# Mutations in a nanobody designed against Staphylococcus protein VraC

Target, protein VraC from Staphylococcus: MQYYLKDGEERRTVTFQESDVQKYCLLFNIEFNGHVPTLMCAKLWPEFEIYKSFVKETLILKETYIKEINKLVTNEEYSAILRKISEKIIKNIVKYRYSLEINKNNYKCIYIEQEFIEVKR

Starting nanobody (numbered sequentially, not by an antibody scheme): EVQLVESGGGLVQAGGSLRLSCAASGFLDIFDDLYWYRQAPGKQRVVVASIVFGTLKHYSNSVKGRFTISRDNAKNTVYLQMNSLKPEDTAVYYCARLVFSRSDFELHWGQGTQVTVSS

Structure prediction before any mutation:
């Protein structure tokens, strides 16, 4: 099993099924227009292998940045790329920075960057 | 299964403040989206505040600047601080979480707490 994020990235092909997007839009009173609401990208984290080992009670999410470059369309295939940007250790505190990038071929669509803090004993 | 229980509602005069709490019976995943909804008499239940992507806070225009959503993961609790309350804020307030799993997602609700703002 690859624990990629020490020196690399994890890539996955993802699709936002139209029925799932319609369900999401209904829950939040958003008119469905064939595009994927950007915040729905939160669903992608559970699809990565690292999710189970990274998500724990000692982990604190400090900051999220999102840049919307191009809209996502339902039923289209996208490349989702999770990259470890940095890990800094100061005594018993570890700061992690990760990016999640969603692209289609050469077109960048969504860029997400998050900072986490873990207090080690 | 995680259960959500709201508390902190009550009767308050216009201009006053209340802090709602939503206690979860188990672990709140940092990637779950968290919401406060409200339902005024005769109206549909609508979102007023959210924490999405773990830290991104959003508010409806009617409450922006007056309400603050927060979470305390150590206590498995979500809060709604409501300041400068208006009679129009009278509603049953519901805590909700959107749980993402591998191929699905589901909205889980609390039972609600009544907030009444007198003029």
């Amino acid at each position: 099993m690859q624990y990629y994020l020490k020196d690399g990235e994890e890539r996955r092909t993802v699709t936002f099924q139209e029925s799932d997007v319609q369900k999401y839009c209904l829950l939040f009173n958003i008119e469905f227009n064939g595009h994927v609401p950007t915040l729905m990208c939160a669903k992608l984290w559970p699809e990565f292998e690292i999710y189970k080992s990274f998500v724990k009670e000692t982990l604190i999410l400090k900051e999220t940045y999102i840049k919307e470059i191009n809209k996502l369309v339902t039923n289209e295939e996208y490349s989702a790329i999770l990259r470890k940007i940095s890990e800094k250790i100061i005594k018993n505190i570890v700061k992690y920075r990760y990016s999640l990038e969603i692209n289609k071929n050469n077109y960048k669509c969504i860029y997400i960057e998050q900072e986490f803090i873990e207090v080690k004993r | 299964e995680v259960q959500l229980v709201e508390s902190g509602g009550g009767l308050v005069q216009a201009g006053g403040s209340l802090r709602l709490s939503c206690a979860a019976s188990g672990f709140l995943d940092i990637f779950d989206d968290l919401y406060w909804y409200r339902q005024a008499p005769g109206k549909q239940r609508v979102v007023v505040a959210s924490i999405v992507f773990g830290t991104l806070k959003h508010y409806s225009n009617s409450v922006k600047g007056r309400f603050t959503i927060s979470r305390d993961n150590a206590k498995n609790t979500v809060y709604l601080q409501m300041n400068s309350l208006k009679p129009e804020d009278t509603a049953v307030y519901y805590c909700a979480r959107l749980v993402f799993s591998r191929s699905d997602f589901e909205l889980h609700w609390g039972q609600g707490t009544q907030v009444t703002v007198s003029s």

All structures and outcomes described here were predicted by computation, and no binding was measured.

## G54->A

Binder G54, in CDR2, only grazed target L61. In predicted binding, the G54->A mutant underperformed the starting nanobody, which remained the parent sequence. The mutant could not be placed reliably on the target. In this background, the added methyl group may have disturbed the fit of the loop.

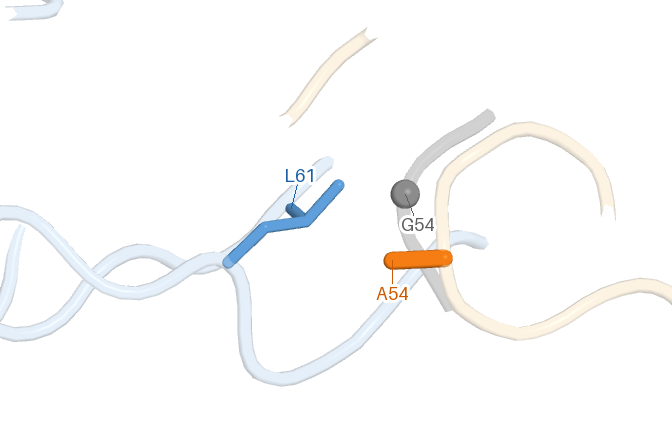
Binder G54->A near target L61, with the old side chain in gray, the new one in orange and the target residue in blue. Each close-up shows one of several predicted models, with close polar atoms joined by dashes; only those that persist from model to model count as bonds in the text.

## I30->V and L56->V

Binder I30, in CDR1, lay against target L59 and F116, while binder L56, in CDR2, met target T64 and I66. Shortening both to valine was expected to leave binding about as it was, and the parent sequence was retained. The valines kept target L59 and T64 but no longer reached F116 and I66, suggesting that the extra reach contributed little here.

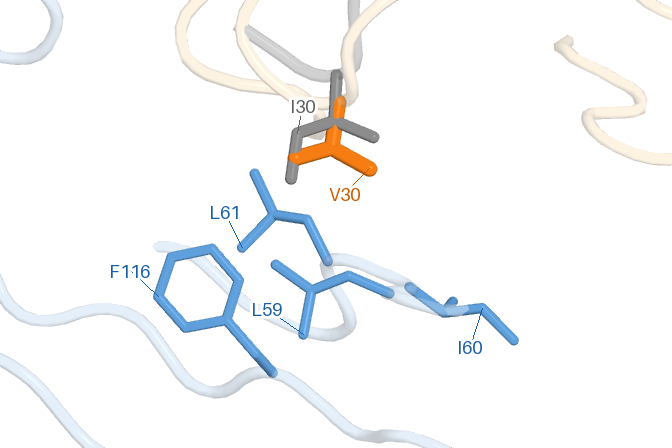
Binder I30->V beside target L59, I60, L61 and F116.

## F105->L

In CDR3, binder F105 covered target D20, K23, Y24, L27 and M40, and its backbone formed a hydrogen bond with K23. The computed outcome of F105->L was no real change in binding, and the mutation was not adopted. Leucine touched only target D20 and K23, so a smaller hydrophobic group apparently sufficed on this helical surface.

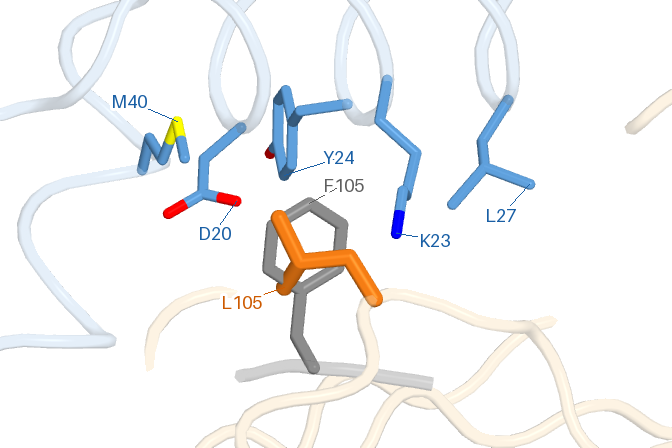
Binder F105->L with target D20, K23, Y24, L27 and M40.

## D33->F and L56->V

Binder D33, in CDR1, made marginal contact with target A42, and binder L56 rested on target T64 and I66. With D33->F and L56->V, modelled binding fell short of that of the parent sequence, and the pair was set aside. No dependable binding geometry emerged, so contacts could not explain the loss or assign it to either mutation.

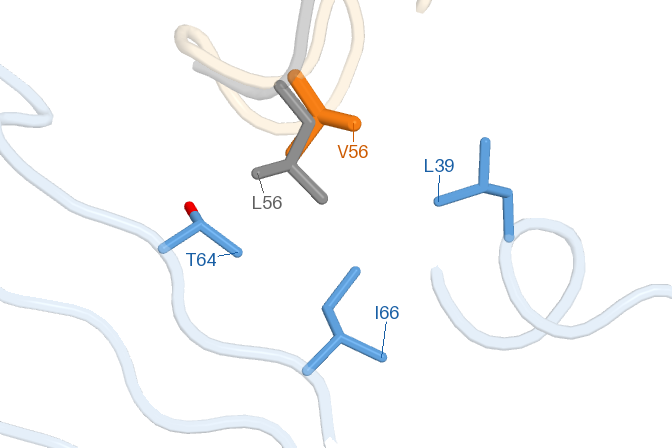
Binder L56->V near target L39, T64 and I66.

## F31->Y and L56->Q

Binder F31, in CDR1, sat among target W45, Y51, V55 and F116, while binder L56 adjoined target T64 and I66. Together, F31->Y and L56->Q were expected to weaken binding and were discarded. The position of the mutant on the target was uncertain. Both mutations brought polar groups to largely nonpolar surfaces, where the cost of shedding water may have gone unrepaid.

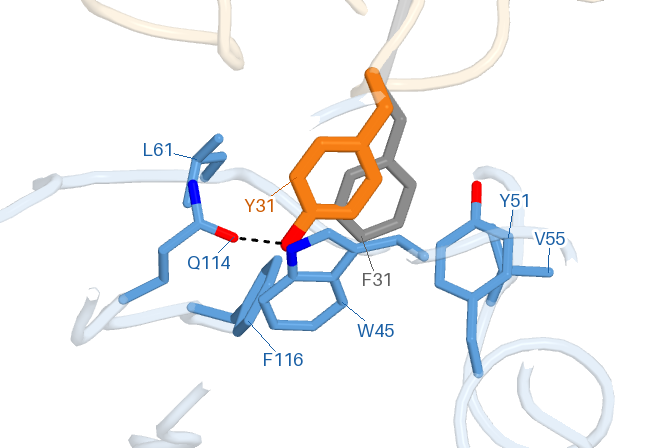
Binder F31->Y among target W45, Y51, V55, L61, Q114 and F116.

## F53->L and F105->R

Binder F53, in CDR2, nestled against target L39, C41, A42, T64, I66 and I112, with backbone hydrogen bonds to T64 and Q114. Binder F105 lay on the helical patch around target K23. The predicted outcome of F53->L with F105->R was a loss of binding, and the parent sequence stood. No convincing complex was obtained. Leucine may have underfilled the first site, or arginine may have been repelled by target K23, but the double mutant could not distinguish these possibilities.

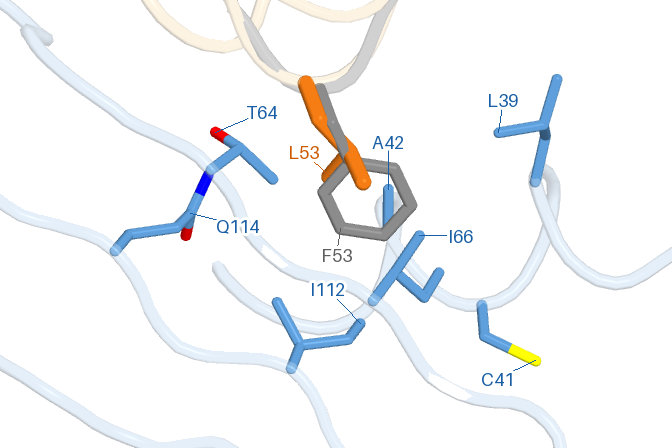
Binder F53->L with target L39, C41, A42, T64, I66, I112 and Q114.

## I30->V and D33->F

Binder I30 contacted target L59 and F116, whereas binder D33 scarcely reached target A42. The mutant combining I30->V and D33->F outperformed the parent sequence in predicted binding and replaced it.

Binder V30 now met target L59 and L61, and binder F33 lay on target L39 and A42. Exchanging a carboxylate for an aromatic ring plausibly suited this nonpolar patch. However, neither mutation had helped when paired with L56->V, so the gain could be credited only to the combination.

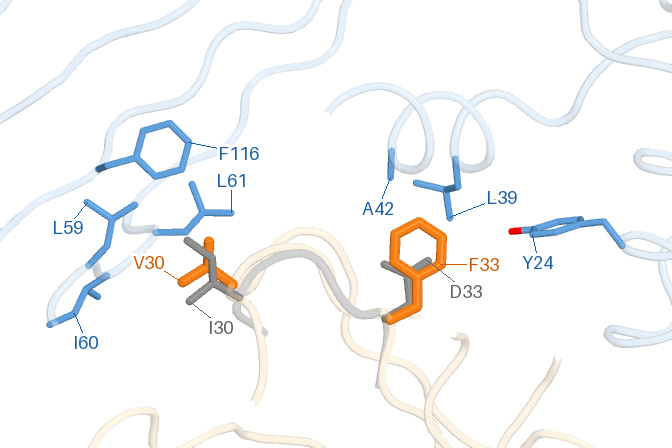
Binder I30->V and D33->F with target Y24, L39, A42, L59, I60, L61 and F116.

## G54->A and L56->V

Binder G54 still only brushed target L61, and binder L56 remained on target T64 and I66. Here G54->A with L56->V was expected to improve binding, and both were carried forward.

Binder A54 leaned on target L61, and binder V56 shifted to target L39. Elsewhere, binder F33 gained target Y24 and M40, and the framework residue V47 reached target F28. Since alanine alone had been unfavorable in the starting nanobody, the benefit probably depended on how the altered CDR1 and CDR2 settled together.

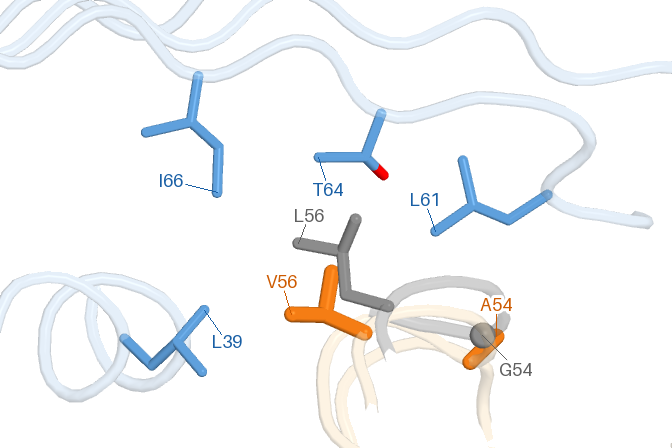
Binder G54->A and L56->V beside target L39, L61, T64 and I66.

## D29->S and V52->P

Binder D29, in CDR1, formed a hydrogen bond with target Y51 and lay against Y51 and V55. Binder V52, in CDR2, touched target L39. The computed outcome of D29->S with V52->P was a loss of binding, and neither was kept. Serine lost the hydrogen bond and hardly reached target V55. Proline preserved the L39 contact, but neighboring binder F53 parted from target I112. Either the missing polar interaction or a constrained CDR2 backbone could have been responsible.

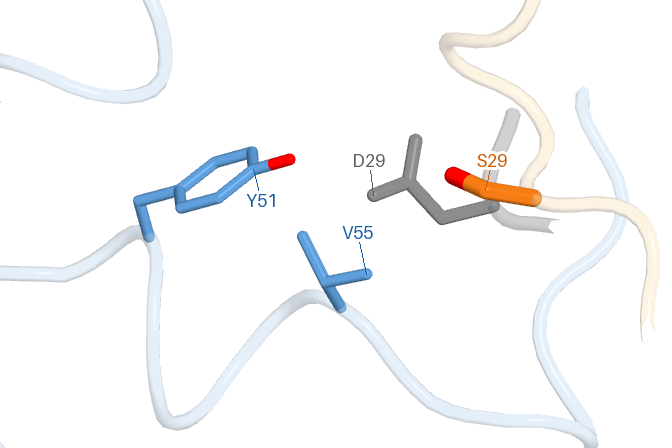
Binder D29->S near target Y51 and V55.

## F31->W and Y35->E

Binder F31 occupied the cluster of target W45, Y51, V55 and F116, and binder Y35, also in CDR1, rested on target F28. Carrying F31->W and Y35->E, the mutant greatly underperformed the parent sequence in modelled binding and was dropped. Tryptophan retained the aromatic partners but lost target V55, while glutamate stayed against target F28. The larger ring may have fitted poorly, and a charge beside a nonpolar ring was probably costly.

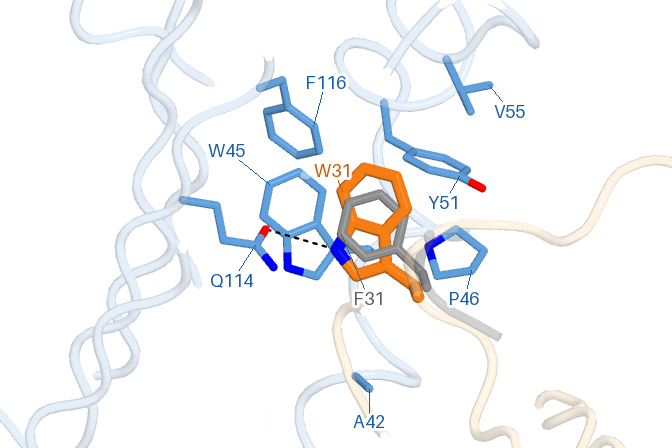
Binder F31->W among target A42, W45, P46, Y51, V55, Q114 and F116.

## F27->N

Binder F27, in CDR1, stretched across target loop residues V55, K56 and E57. F27->N was expected to weaken binding severely and was not retained. Asparagine formed a hydrogen bond with target E57 but gave up V55 and K56. A surface hydrogen bond must compete with water, and this one apparently could not replace the broad contact of the ring.

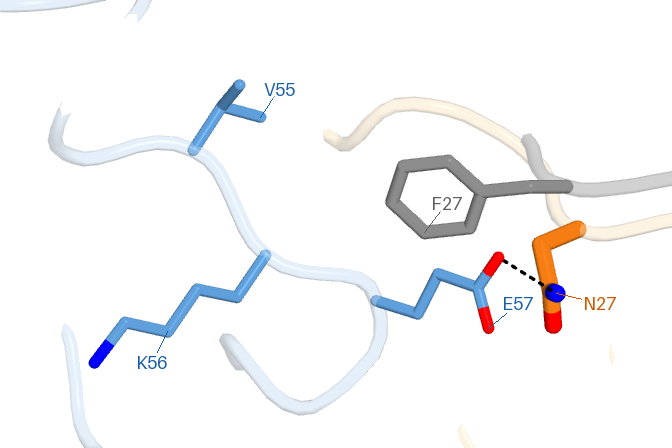
Binder F27->N alongside target V55, K56 and E57.

## A54->V

Binder A54 touched L61 on a target strand. The predicted outcome of A54->V was a gain in binding, and valine entered the parent sequence. It kept the same partner, and adjacent binder F53 now reached target L61 as well. The compact, branched side chain seemed to make a closer hydrophobic fit around that leucine.

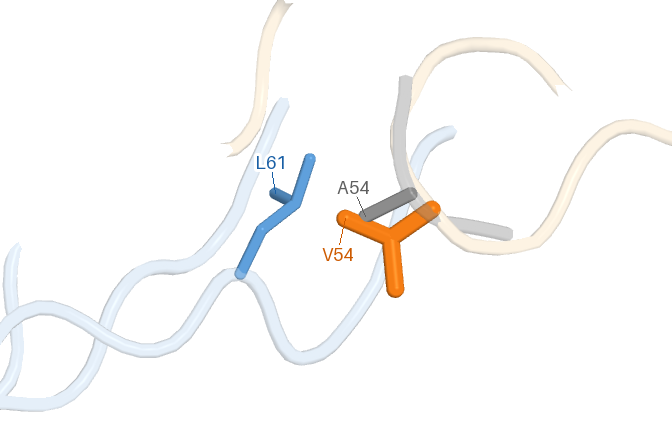
Binder A54->V next to target L61.

## F27->G and D29->M

Binder F27 covered the target loop from V55 to E57, while binder D29 touched target V55 and hydrogen-bonded to Y51. With F27->G and D29->M, predicted binding fell far below that of the parent sequence, which was kept. The mutant had no well-defined placement on the target. Removing both the ring and the carboxylate probably deprived this end of CDR1 of its hold.

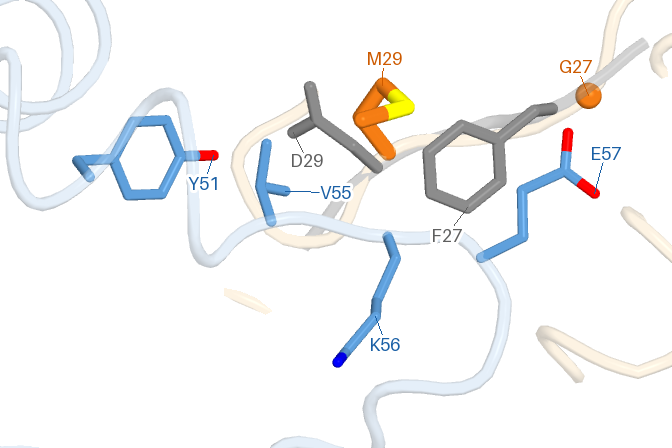
Binder F27->G and D29->M with target Y51, V55, K56 and E57.

## H58->T

Binder H58, in CDR2, lay against target L39. H58->T was expected to improve binding greatly and became part of the parent sequence.

Threonine itself only skimmed target L39. Binder V52 lost that partner, and binder F33 left target Y24 and M40, while binder F31 gained target P46 and binder F53 gained target W45. The effect therefore appeared indirect: the smaller residue may have let these rings settle further into the region around target W45, although the contacts did not clearly account for so large a gain.

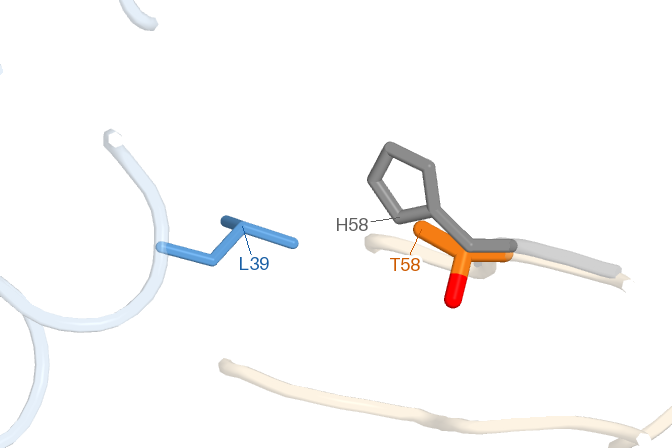
Binder H58->T near target L39.

## V56->I

Binder V56 now contacted target L39 and T64. The modelled outcome of V56->I was no appreciable change in binding, so valine stayed. Isoleucine kept both partners and added target I66, again suggesting that reaching I66 from this position was worth little.

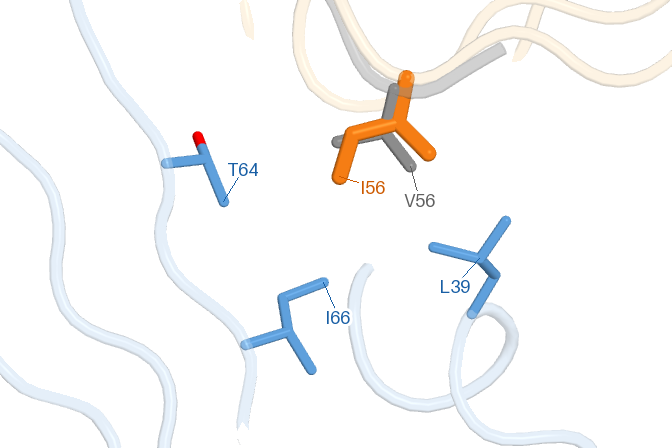
Binder V56->I beside target L39, T64 and I66.

## V54->I

Binder V54 rested on target L61. The V54->I mutant underperformed the parent sequence by a wide margin in computed binding and was discarded. Isoleucine still touched target L61, but binder F31 lost target P46 and binder F33 picked up target L39. The extra carbon may have exceeded the available space and displaced the neighboring loop.

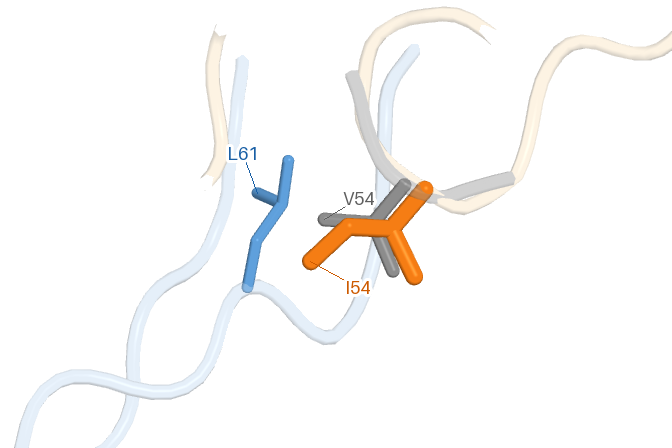
Binder V54->I next to target L61.

## F31->N and Y35->R

Binder F31 was surrounded by target W45, P46, Y51, V55 and F116, and binder Y35 adjoined target F28. F31->N with Y35->R was expected to weaken binding sharply, and the parent sequence was unchanged.

Asparagine hydrogen-bonded to target Y51 and Q114 but kept its packing only with W45. Arginine remained on target F28 and added a hydrogen bond to the backbone of L27. Binder F27 and D29 both lost target V55. The new polar interactions apparently could not offset the loss of aromatic packing, though the share of each mutation was unresolved.

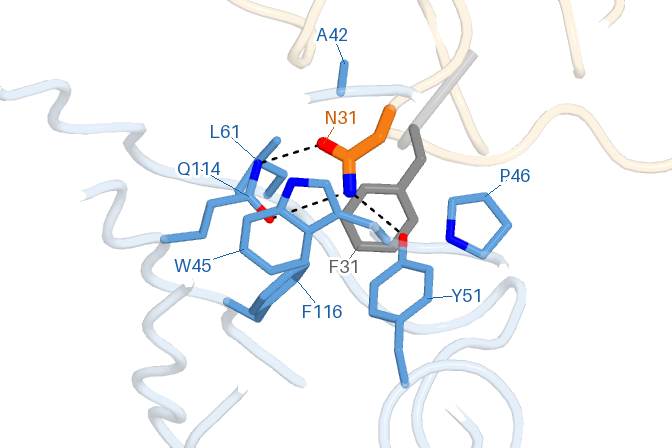
Binder F31->N among target A42, W45, P46, Y51, L61, Q114 and F116.

## The resulting nanobody

The best design was the one obtained with H58->T, and its predicted binding far exceeded that of the starting nanobody. Its net mutations were I30->V, D33->F, G54->V (by way of alanine), L56->V and H58->T.

Final sequence: EVQLVESGGGLVQAGGSLRLSCAASGFLDVFDFLYWYRQAPGKQRVVVASIVFVTVKTYSNSVKGRFTISRDNAKNTVYLQMNSLKPEDTAVYYCARLVFSRSDFELHWGQGTQVTVSS

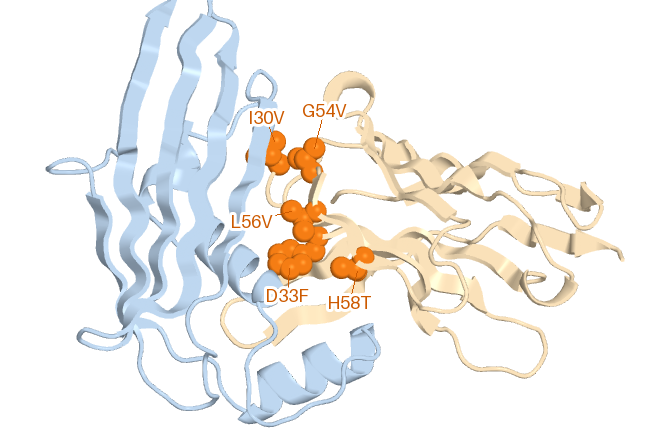
The whole final complex, with the target in pale blue, the binder in pale orange and the side chains that differ from the start as orange spheres.

## What the predictions favored against VraC

The predictions favored a largely hydrophobic interface carried by aromatic rings: binder F27 on the target loop from V55 to E57, binder F31 among target W45, P46, Y51 and F116, and binder F53 between the helix bearing target A42 and the nearby strands. Binder Y35, Y37 and L98 gathered around target F28. Polar links supplemented this packing, including the hydrogen bond from binder D29 to target Y51 and an untested salt bridge from binder D104 to target K23. Among these residues, only F27 was shown to matter by a single mutation.

Around the rings, compact side chains were preferred. Binder position 54 favored valine over both alanine and isoleucine, and position 58 strongly favored threonine over histidine. Phenylalanine at 33 was favorable in company with valine at 30. Position 56 accepted valine or isoleucine, and position 105 tolerated leucine.

The predictions argued against enlarging binder position 54 beyond valine, removing the ring at 27 and, on the evidence of double mutants, altering F31 or F53 or placing a charge at 35. On this surface, new hydrogen bonds were a poor exchange for well-fitted nonpolar contact.